Reading a nanobody interface with a FAS1 domain protein

The starting design is a 113-residue nanobody (VHH) set against a FAS1 domain-containing protein from Bacteroidales, possibly just one domain of it. All structures and binding outcomes here are predicted by computer, and none is measured.

Target sequence: MKKILLAISIVLTIVSCTTDYNMNNTGLANGKFDGTMYDYFHSDSYNWDSLIIMIDRAGLQDLFNGEVEGYEEITFWGPTNNSIRRWMLEGGTGVPKRLKDLSPEECRKYVMTHVVKGKTMLNDIPRGTINMGSVSGGMTMYGEDNKNEMWVYTEQLPYNGVIDVGAVIIKIRSMRTLVDIDIASCNIEPTTGVVHSLHPNYTLGEL

Starting design: DVQLVESGGGLVQPGGSLRLSCAASESSFRRRQMAWYRQGPGEQRELVAVIQSSGTADYADSVKGRFTISRDNAKNMVYLLMSNLRPEDTAVYYCNRNVRGPWGQGTQVTVSS

Backbone model:
């Protein structure tokens, strides 16, 4: 009975974030990962190995292991390898040819804009709407360090033409850059918070 | 820097049509909301139409049913097809991401009999 209810929640989350996210890599029945967020990234190097390089160069291992006071749980809006590669190809002058050539300070800058204190799951995020370009509902989040403003909201998609019965999806508008960012997967739960992976078409630095 | 270049304005009789174009130079265009604004003589700039990155469009009541906003993400273009034009549609039309600017030169639309 609890497995059926959990499966329904997981199915809705997986459908809203697509079944092709991490489907070859997680093996997670309910999104929970038995390890820290840092351990989780290492368990799925196909998606996270570029991020790991940046975390390690920034000296942020303790943060992603839940060992920093005040950051025992975090929400991470995770740029995958696709997003970091896109930034390196599209970023123009000043983007190094290799991640290992970034300074620790630059690595920290790009990583910390994706970190939010506290654990915010799909179900914690209100519905949002846009009318004549104006946002309403949803919630505001600020990335750490630079306090980059994000408007984060959910929509429930229609299914077979019936309103509000389809998948629930998370969306972001960066209020700093005005870029709309889709979520590829959500509610990945290591012991130190939650990871929501950003869509592969997100370019690092746009948040 | 983001550059937004409006074109396609002109003089047209009431009931006529024009298609405005907006060229954007930024690489993230396809993931941004875009909008058309207009400013008539002695008036404040007003929002006319908006198109979300998804392609969903919204219109001011004064133009709904007559104007169509669209986008071509491959060409980084936004369009405003204006039909059944009225003298009150006379304005300089601007495209932008939001109201804060920077603003381009705009394109003049004049509807006159």
């Amino acid at each position: 009975m609890k497995k059926i209810l959990l499966a329904i929640s997981i199915v809705l989350t997986i459908v809203s974030c697509t079944t092709d996210y991490n489907m070859n890599n997680t093996g997670l029945a309910n999104g929970k990962f038995d390890g820290t967020m840092y351990d989780y990234f290492h368990s799925d190097s196909y998606n996270w190995d570029s991020l790991i390089i940046m975390i390690d160069r920034a000296g942020l291992q303790d943060l992603f292991n839940g060992e920093v006071e005040g950051y025992e749980e975090i929400t991470f809006w995770g740029p995958t390898n696709n997003s970091i590669r896109r930034w390196m190809l599209e970023g123009g002058t000043g983007v190094p040819k290799r991640l290992k050539d970034l300074s620790p300070e630059e690595c920290r800058k790009y990583v910390m804009t994706h970190v939010v204190k506290g654990k915010t799951m799909l179900n914690d995020i209100p519905r949002g709407t846009i009318n004549m370009g104006s946002v309403s509902g949803g919630m505001t989040m600020y990335g750490e360090d630079n306090k980059n403003e994000m408007w984060v909201y959910t929509e429930q998609l229609p299914y077979n033409g019936v309103i509000d019965v389809g998948a629930v999806i998370i969306k972001i508008r960066s209020m700093r850059t005005l870029v709309d960012i889709d979520i590829a997967s959500c509610n990945i739960e290591p012991t130190t918070g939650v990871v929501h992976s950003l869509h592969p078409n997100y370019t690092l630095g746009e948040l | 820097d983001v550059q937004l270049v409006e074109s396609g304005g002109g003089l047209v009789q009431p009931g006529g049509s024009l298609r405005l174009s907006c060229a954007a130079s930024e690489s993230s265009f396809r993931r941004r909301q875009m909008a058309w604004y207009r400013q008539g003589p002695g008036e404040q700039r007003e929002l006319v139409a908006v198109i979300q990155s998804s392609g969903t469009a919204d219109y001011a009541d004064s133009v709904k049913g007559r104007f169509t906003i669209s986008r071509d993400n491959a060409k980084n273009m936004v369009y405003l097809l204006m039909s059944n034009l009225r003298p009150e549609d006379t304005a300089v039309y601007y495209c932008n991401r939001n109201v804060r600017g920077p603003w381009g030169q705009g394109t003049q639309v004049t509807v006159s009999s």

Numbering runs sequentially along each chain and follows no antibody scheme. The binder sits on a patch of strands and loops. In CDR1, Arg31 pairs its backbone with that of target Asp180 and forms a salt bridge with target Glu206, Arg32 lies along target Thr177 to Val179, and Gln33 reaches target Gly133 and Arg173. Framework Leu47 and CDR2 residues Val50 and Asp58 gather around target Met132. Also in CDR2, Gln52 rests on target Ile130 and Ser53 hydrogen bonds to target Asp180, while CDR3 places Asn98 against target Leu178.

Each mutant makes one swap in the parent sequence, meaning the best design so far, and is compared with it.

1. Tyr59→Phe removes the hydroxyl from a CDR2 residue that only grazes target Met132. Predicted binding is essentially unchanged, and the parent sequence keeps Tyr59. Phenylalanine makes the same marginal contact, which suggests that the hydroxyl does little at this edge of the interface.

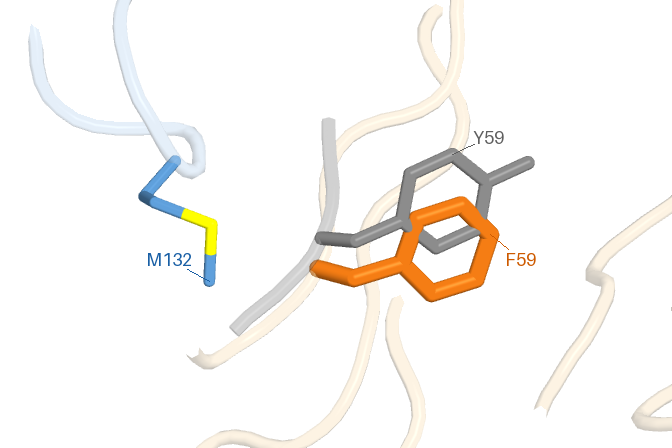
Tyr59→Phe beside target Met132, with the old side chain in gray, the new one in orange and target residues in blue. Throughout, dashed lines are the polar contacts of just the one model drawn; a bond that most other predictions lack is treated as absent in the text.

2. Gln33→Thr shortens a CDR1 residue that lies against target Gly133 and Arg173, hydrogen bonding to the glycine's backbone and to the arginine. The mutant is expected to be a much weaker binder, so Gln33 stays. No reliable placement on the target emerges, leaving no new contacts to read. Threonine is polar too, but it is short and branches near the backbone, so it probably cannot span both partners.

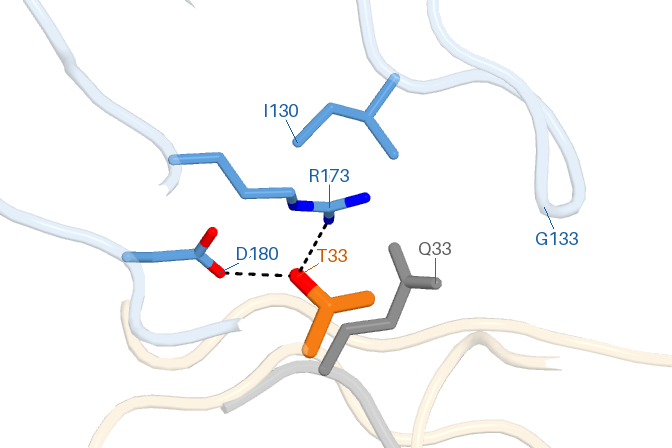
Gln33→Thr, with target Ile130, Gly133, Arg173 and Asp180.

3. Arg32→Asn changes the CDR1 residue that hydrogen bonds to the backbone of target Thr177 and rests on target Leu178 and Val179. This swap is predicted to impair binding severely and is dropped. The mutant's position on the target is uncertain. Arginine has a long hydrocarbon stem as well as a charge, and a plausible reading is that the short, polar asparagine cannot cover these hydrophobic residues.

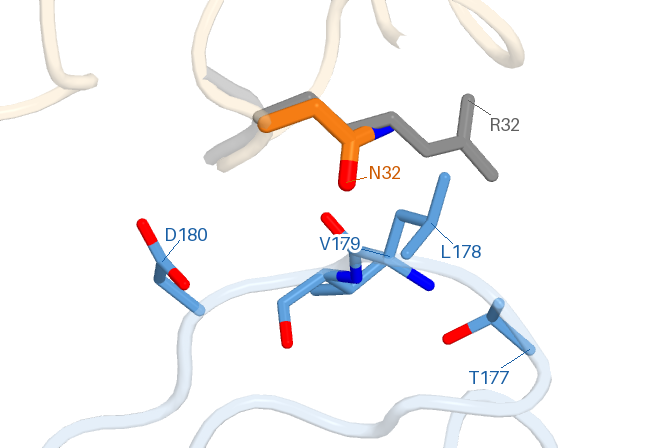
Arg32→Asn laid onto the parent's pose, along target Thr177 to Asp180.

4. Ser53→Arg puts a long, positive side chain in CDR2, where serine touches and hydrogen bonds to target Asp180. The mutant comes out behind in the prediction, and Ser53 remains. A salt bridge with the aspartate looks possible on paper, but the modelled complex is too uncertain to support one. The site may lack room for arginine, however suitable its charge.

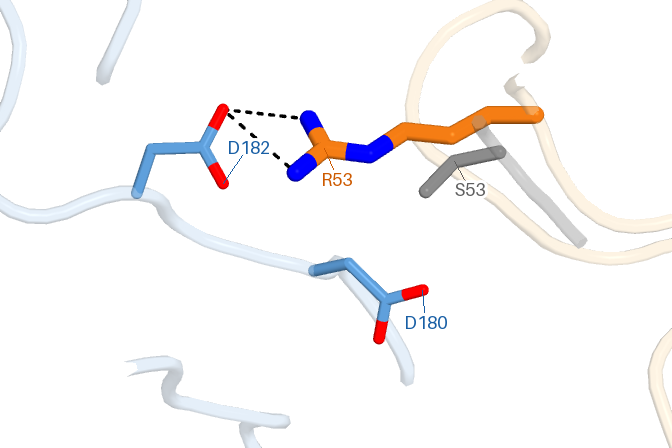
Ser53→Arg near target Asp180 and Asp182.

5. Arg30→Ser trims a CDR1 residue that just brushes target Asn201. The swap is expected to enhance affinity, and Ser30 enters the parent sequence. Serine has no consistent contact with the target, so the contacts do not explain the gain. Removing a flexible positive side chain from a run of three arginines might help the loop settle, though that is conjecture.

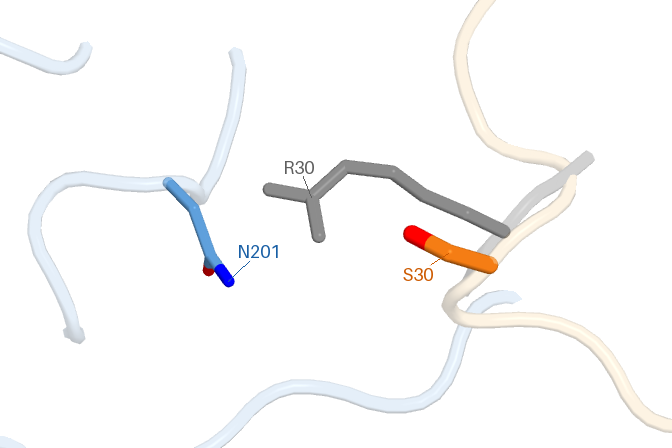
Arg30→Ser beside target Asn201.

6. Ser53→His replaces the hydrogen-bonding partner of target Asp180 with a ring. It is predicted to impair binding and is not carried forward. Histidine leans on the aspartate without forming the hydrogen bond, and binder Gln33 loses its packing against target Arg173. The larger side chain seems both to fit its partner poorly and to disturb a neighbouring contact.

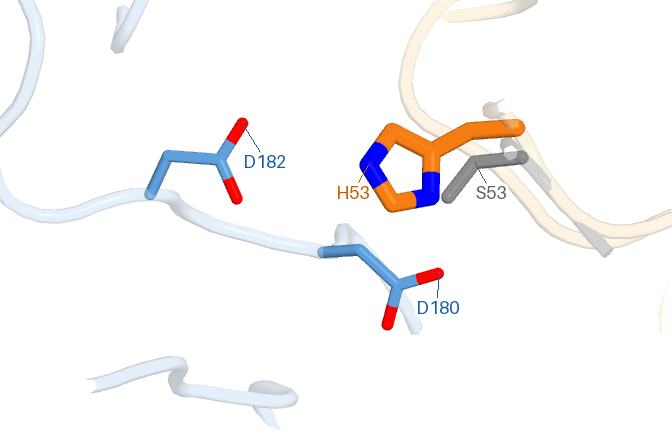
Ser53→His near target Asp180 and Asp182.

7. Tyr59→Trp enlarges the CDR2 ring that sits at the fringe of target Met132. The mutant comes out about level in the prediction, so Tyr59 is retained. Tryptophan also only skims the methionine. With three aromatic residues behaving alike, this position is probably too peripheral for the choice of ring to matter.

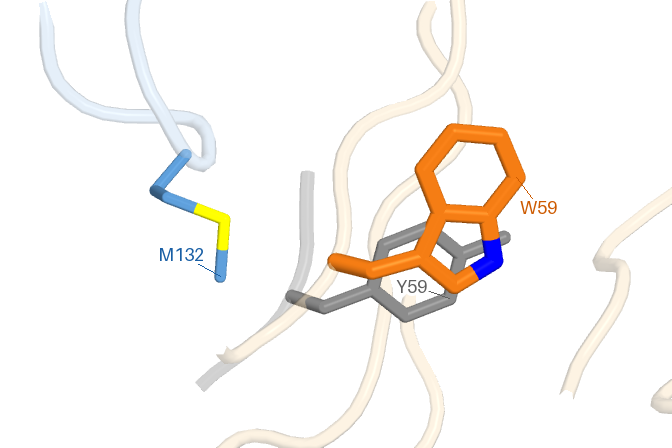
Tyr59→Trp beside target Met132.

8. Ser53→Lys introduces a flexible chain ending in an amine, where serine hydrogen bonds to target Asp180. The swap is expected to reduce affinity greatly, and the parent sequence is unchanged. The binder adopts a different pose, with Lys53 hydrogen bonding to target Thr203 and the backbone of target Asn201. These bonds belong to another arrangement and cannot be read as additions to the old one. Taken together, arginine, histidine and lysine suggest that the original pose needs a small residue here.

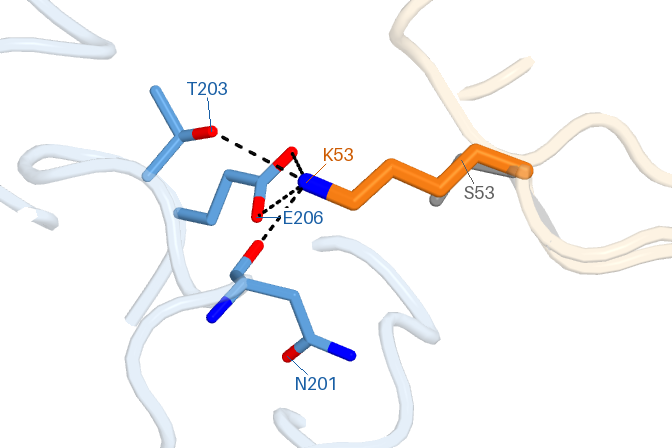
Ser53→Lys, with the parent binder laid onto the new pose, near target Asn201, Thr203 and Glu206.

9. Arg31→Gly removes a whole CDR1 side chain. In the parent sequence, Arg31 lies against target Val179 and Asn201, hydrogen bonds to the backbones of target Asp180 and Asn201, and forms a salt bridge with target Glu206, all close to the like charge of target Arg86. The mutant falls far behind in the prediction and is discarded. It has no dependable pose. Glycine could in principle keep the backbone pairing, so the loss probably reflects the missing charge and packing, perhaps along with a looser loop.

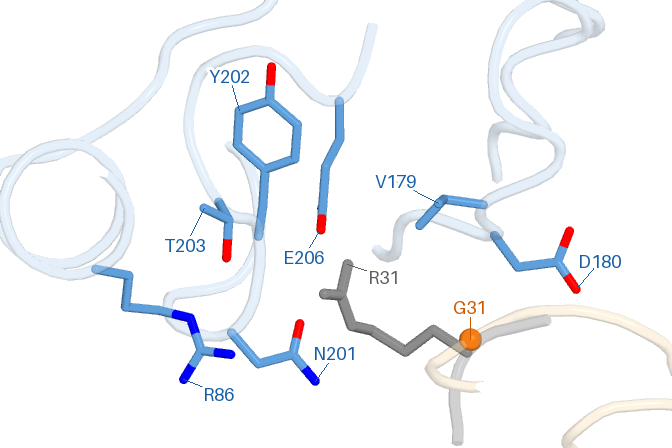
Arg31→Gly laid onto the parent's pose, among target Arg86, Val179, Asp180, Asn201 and Glu206.

10. Gln33→Trp places a large indole where glutamine links target Gly133 and Arg173. A much weaker binder is expected, and Gln33 is kept. The prediction does not settle on a trustworthy complex. Since the smaller threonine also fares badly, the likely requirement is glutamine's particular combination of reach, slenderness and a polar tip.

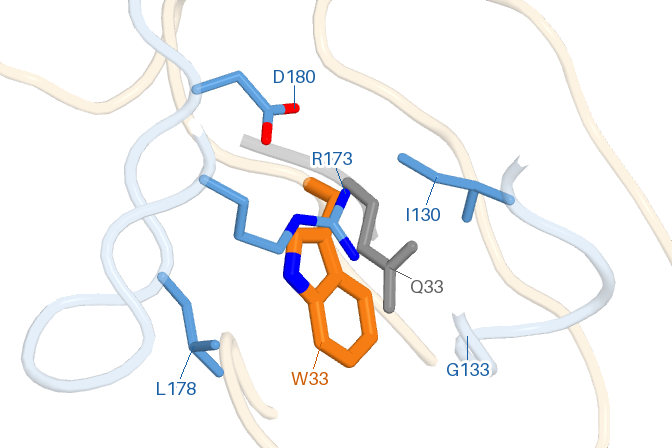
Gln33→Trp among target Ile130, Gly133, Arg173, Leu178 and Asp180.

11. Arg31→Tyr puts a neutral aromatic residue in place of the arginine that rests on target Val179 and pairs with target Glu206. This is predicted to impair binding heavily, so the swap is set aside. The binder cannot be placed with confidence. Tyrosine offers bulk and a hydroxyl, but apparently neither substitutes for a flexible chain that carries positive charge to the glutamate.

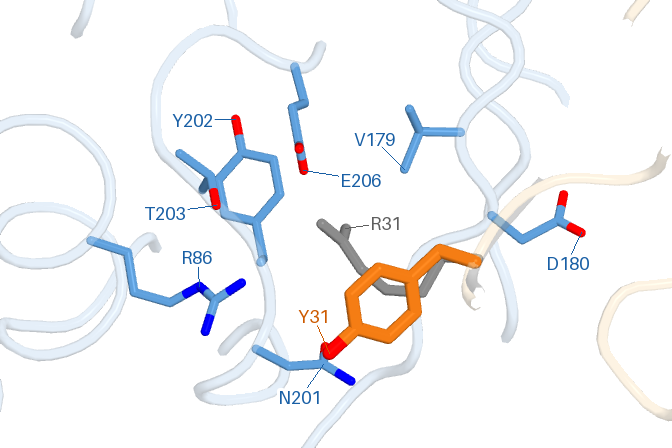
Arg31→Tyr laid onto the parent's pose, among target Arg86, Val179, Asp180, Asn201 and Glu206.

12. Arg31→Lys exchanges guanidinium for an amine in the residue that meets target Val179, Asp180, Asn201 and Glu206. The mutant comes out ahead in the prediction, and Lys31 joins Ser30 in the parent sequence. Lysine preserves the salt bridge, the hydrogen bonds to the target's backbone and the contact with Val179. Its packing shifts from Asn201 to Glu206, and it adds a hydrogen bond to target Thr203, while target Arg86 remains nearby. Set beside glycine and tyrosine, this suggests that the position needs a long, positive side chain and that the compact amine fits its polar surroundings better.

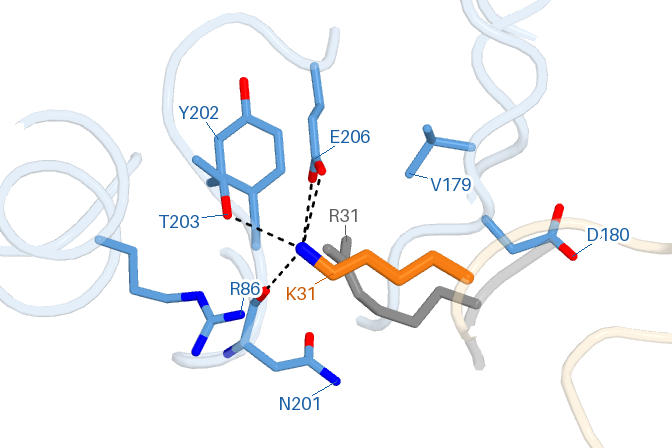
Arg31→Lys among target Arg86, Val179, Asp180, Asn201, Thr203 and Glu206.

13. Val99→Pro restricts the CDR3 backbone at a residue with no lasting target contact. Expected affinity stays about the same, and Val99 remains. Proline does not engage the target either, so the loop appears to tolerate the constraint without profiting from it.

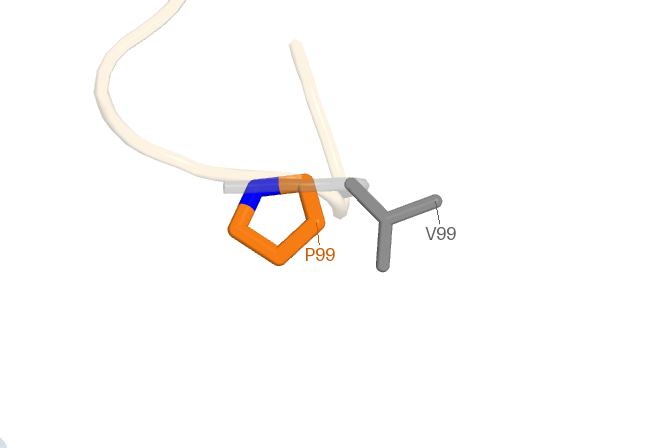
Val99→Pro, with no target residue close enough to be drawn.

14. Gln33→Phe substitutes a nonpolar ring for the amide at the position that hydrogen bonds to target Gly133 and Arg173. The swap is expected to reduce affinity sharply and is not kept. Phenylalanine lies against Arg173, but the position loses its hydrogen bonds, and neither it nor binder Val50 now rests on Gly133. Binder Gln52 picks up a hydrogen bond to Arg173. That apparently cannot make up for letting go of the target's glycine loop.

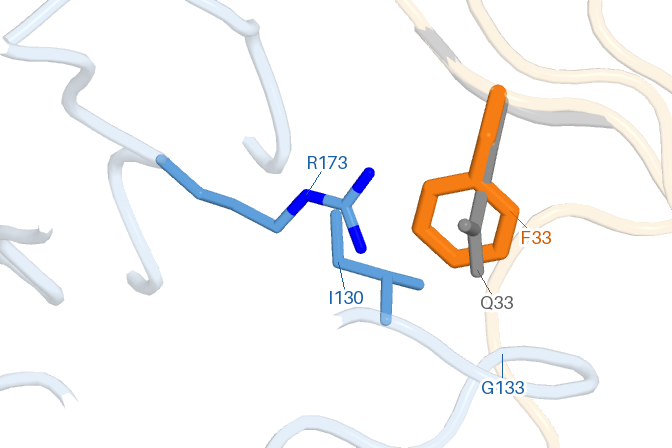
Gln33→Phe, with target Ile130, Gly133 and Arg173.

15. Asp58→Ile puts a hydrophobic residue in CDR2, where aspartate touches target Met132 and hydrogen bonds to its backbone. The mutant is expected to be a far weaker binder, so Asp58 stays. Isoleucine spreads across target Ile130, Asn131 and Met132, but the hydrogen bond disappears. Binder Gln33 and Val50 also lose their hold on target Gly133. The aspartate may keep this target loop aligned with the binder, a job that broader packing does not do.

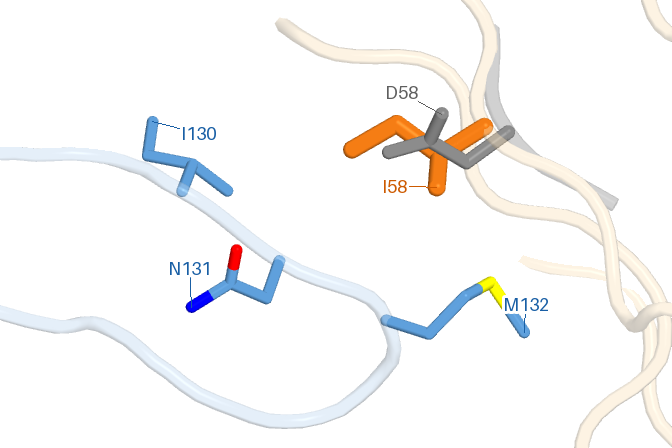
Asp58→Ile against target Ile130, Asn131 and Met132.

16. Gln33→Thr is now made in the parent sequence carrying Ser30 and Lys31, where glutamine still bridges target Gly133 and Arg173. It again comes out far behind in the prediction and is dropped. This time the contacts can be read: threonine hydrogen bonds to Arg173 but misses Gly133, and binder Val50 loses that glycine too. This supports the inference that reaching the arginine alone is not enough.

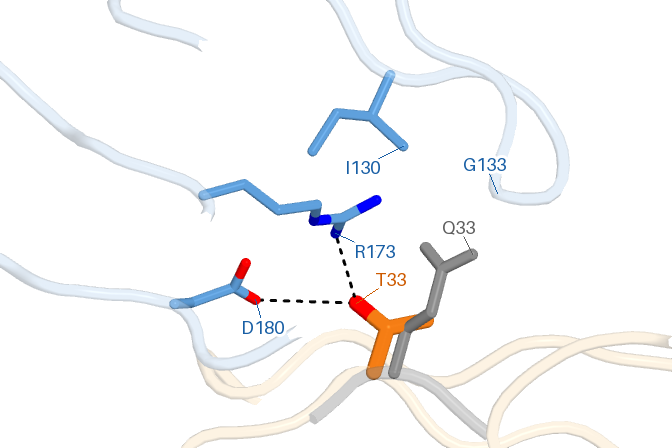
Gln33→Thr, with target Ile130, Gly133, Arg173 and Asp180.

17. Arg97→Tyr replaces a charged CDR3 residue that makes only glancing contact with target Thr177 and Leu178. The swap is predicted to improve binding, and Tyr97 is carried forward. Tyrosine settles against Leu178, while binder Arg32 gives up its own packing on that leucine. An aromatic ring is probably a better cover for this hydrophobic side chain than arginine is.

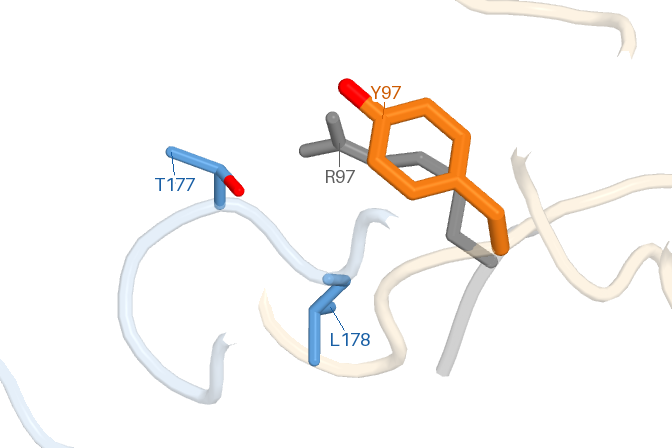
Arg97→Tyr beside target Thr177 and Leu178.

The best design overall combines Arg30→Ser, Arg31→Lys and Arg97→Tyr, and it is expected to be a much stronger binder than the starting design. Its interface is predicted with confidence, retains most of the original contacts and also shows a hydrogen bond from the unchanged binder Ser28 to target Glu206.

Final design: DVQLVESGGGLVQPGGSLRLSCAASESSFSKRQMAWYRQGPGEQRELVAVIQSSGTADYADSVKGRFTISRDNAKNMVYLLMSNLRPEDTAVYYCNYNVRGPWGQGTQVTVSS

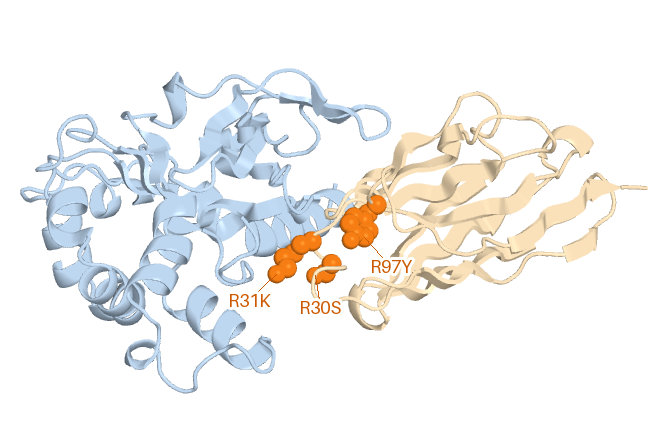
The whole final complex, with the target in pale blue, the binder in pale orange and the side chains changed by Arg30→Ser, Arg31→Lys and Arg97→Tyr as orange spheres.

Against this target, the predictions favor an interface carried by binder positions 31 to 33, 53 and 58. Position 31 needs a long, positive side chain directed at target Glu206, with lysine the best of those tried. Position 32 favors arginine over asparagine along target Thr177 and Val179, and position 33 favors glutamine, which reaches both target Gly133 and Arg173. In CDR2, short polar residues are preferred: serine at 53 for target Asp180 and aspartate at 58 for the backbone of target Met132. Binder Leu47, Val50, Gln52 and Asn98 supply packing, though their importance is untested.

Around this core, the predictions favor serine over arginine at 30 and tyrosine at 97 to cover target Leu178, and they are indifferent to the swaps tried at 59 and 99. They argue against neutral residues at 31, shortening 32, threonine or aromatic rings at 33, large side chains at 53 even when the charge looks complementary, and trading the hydrogen bond at 58 for hydrophobic contact.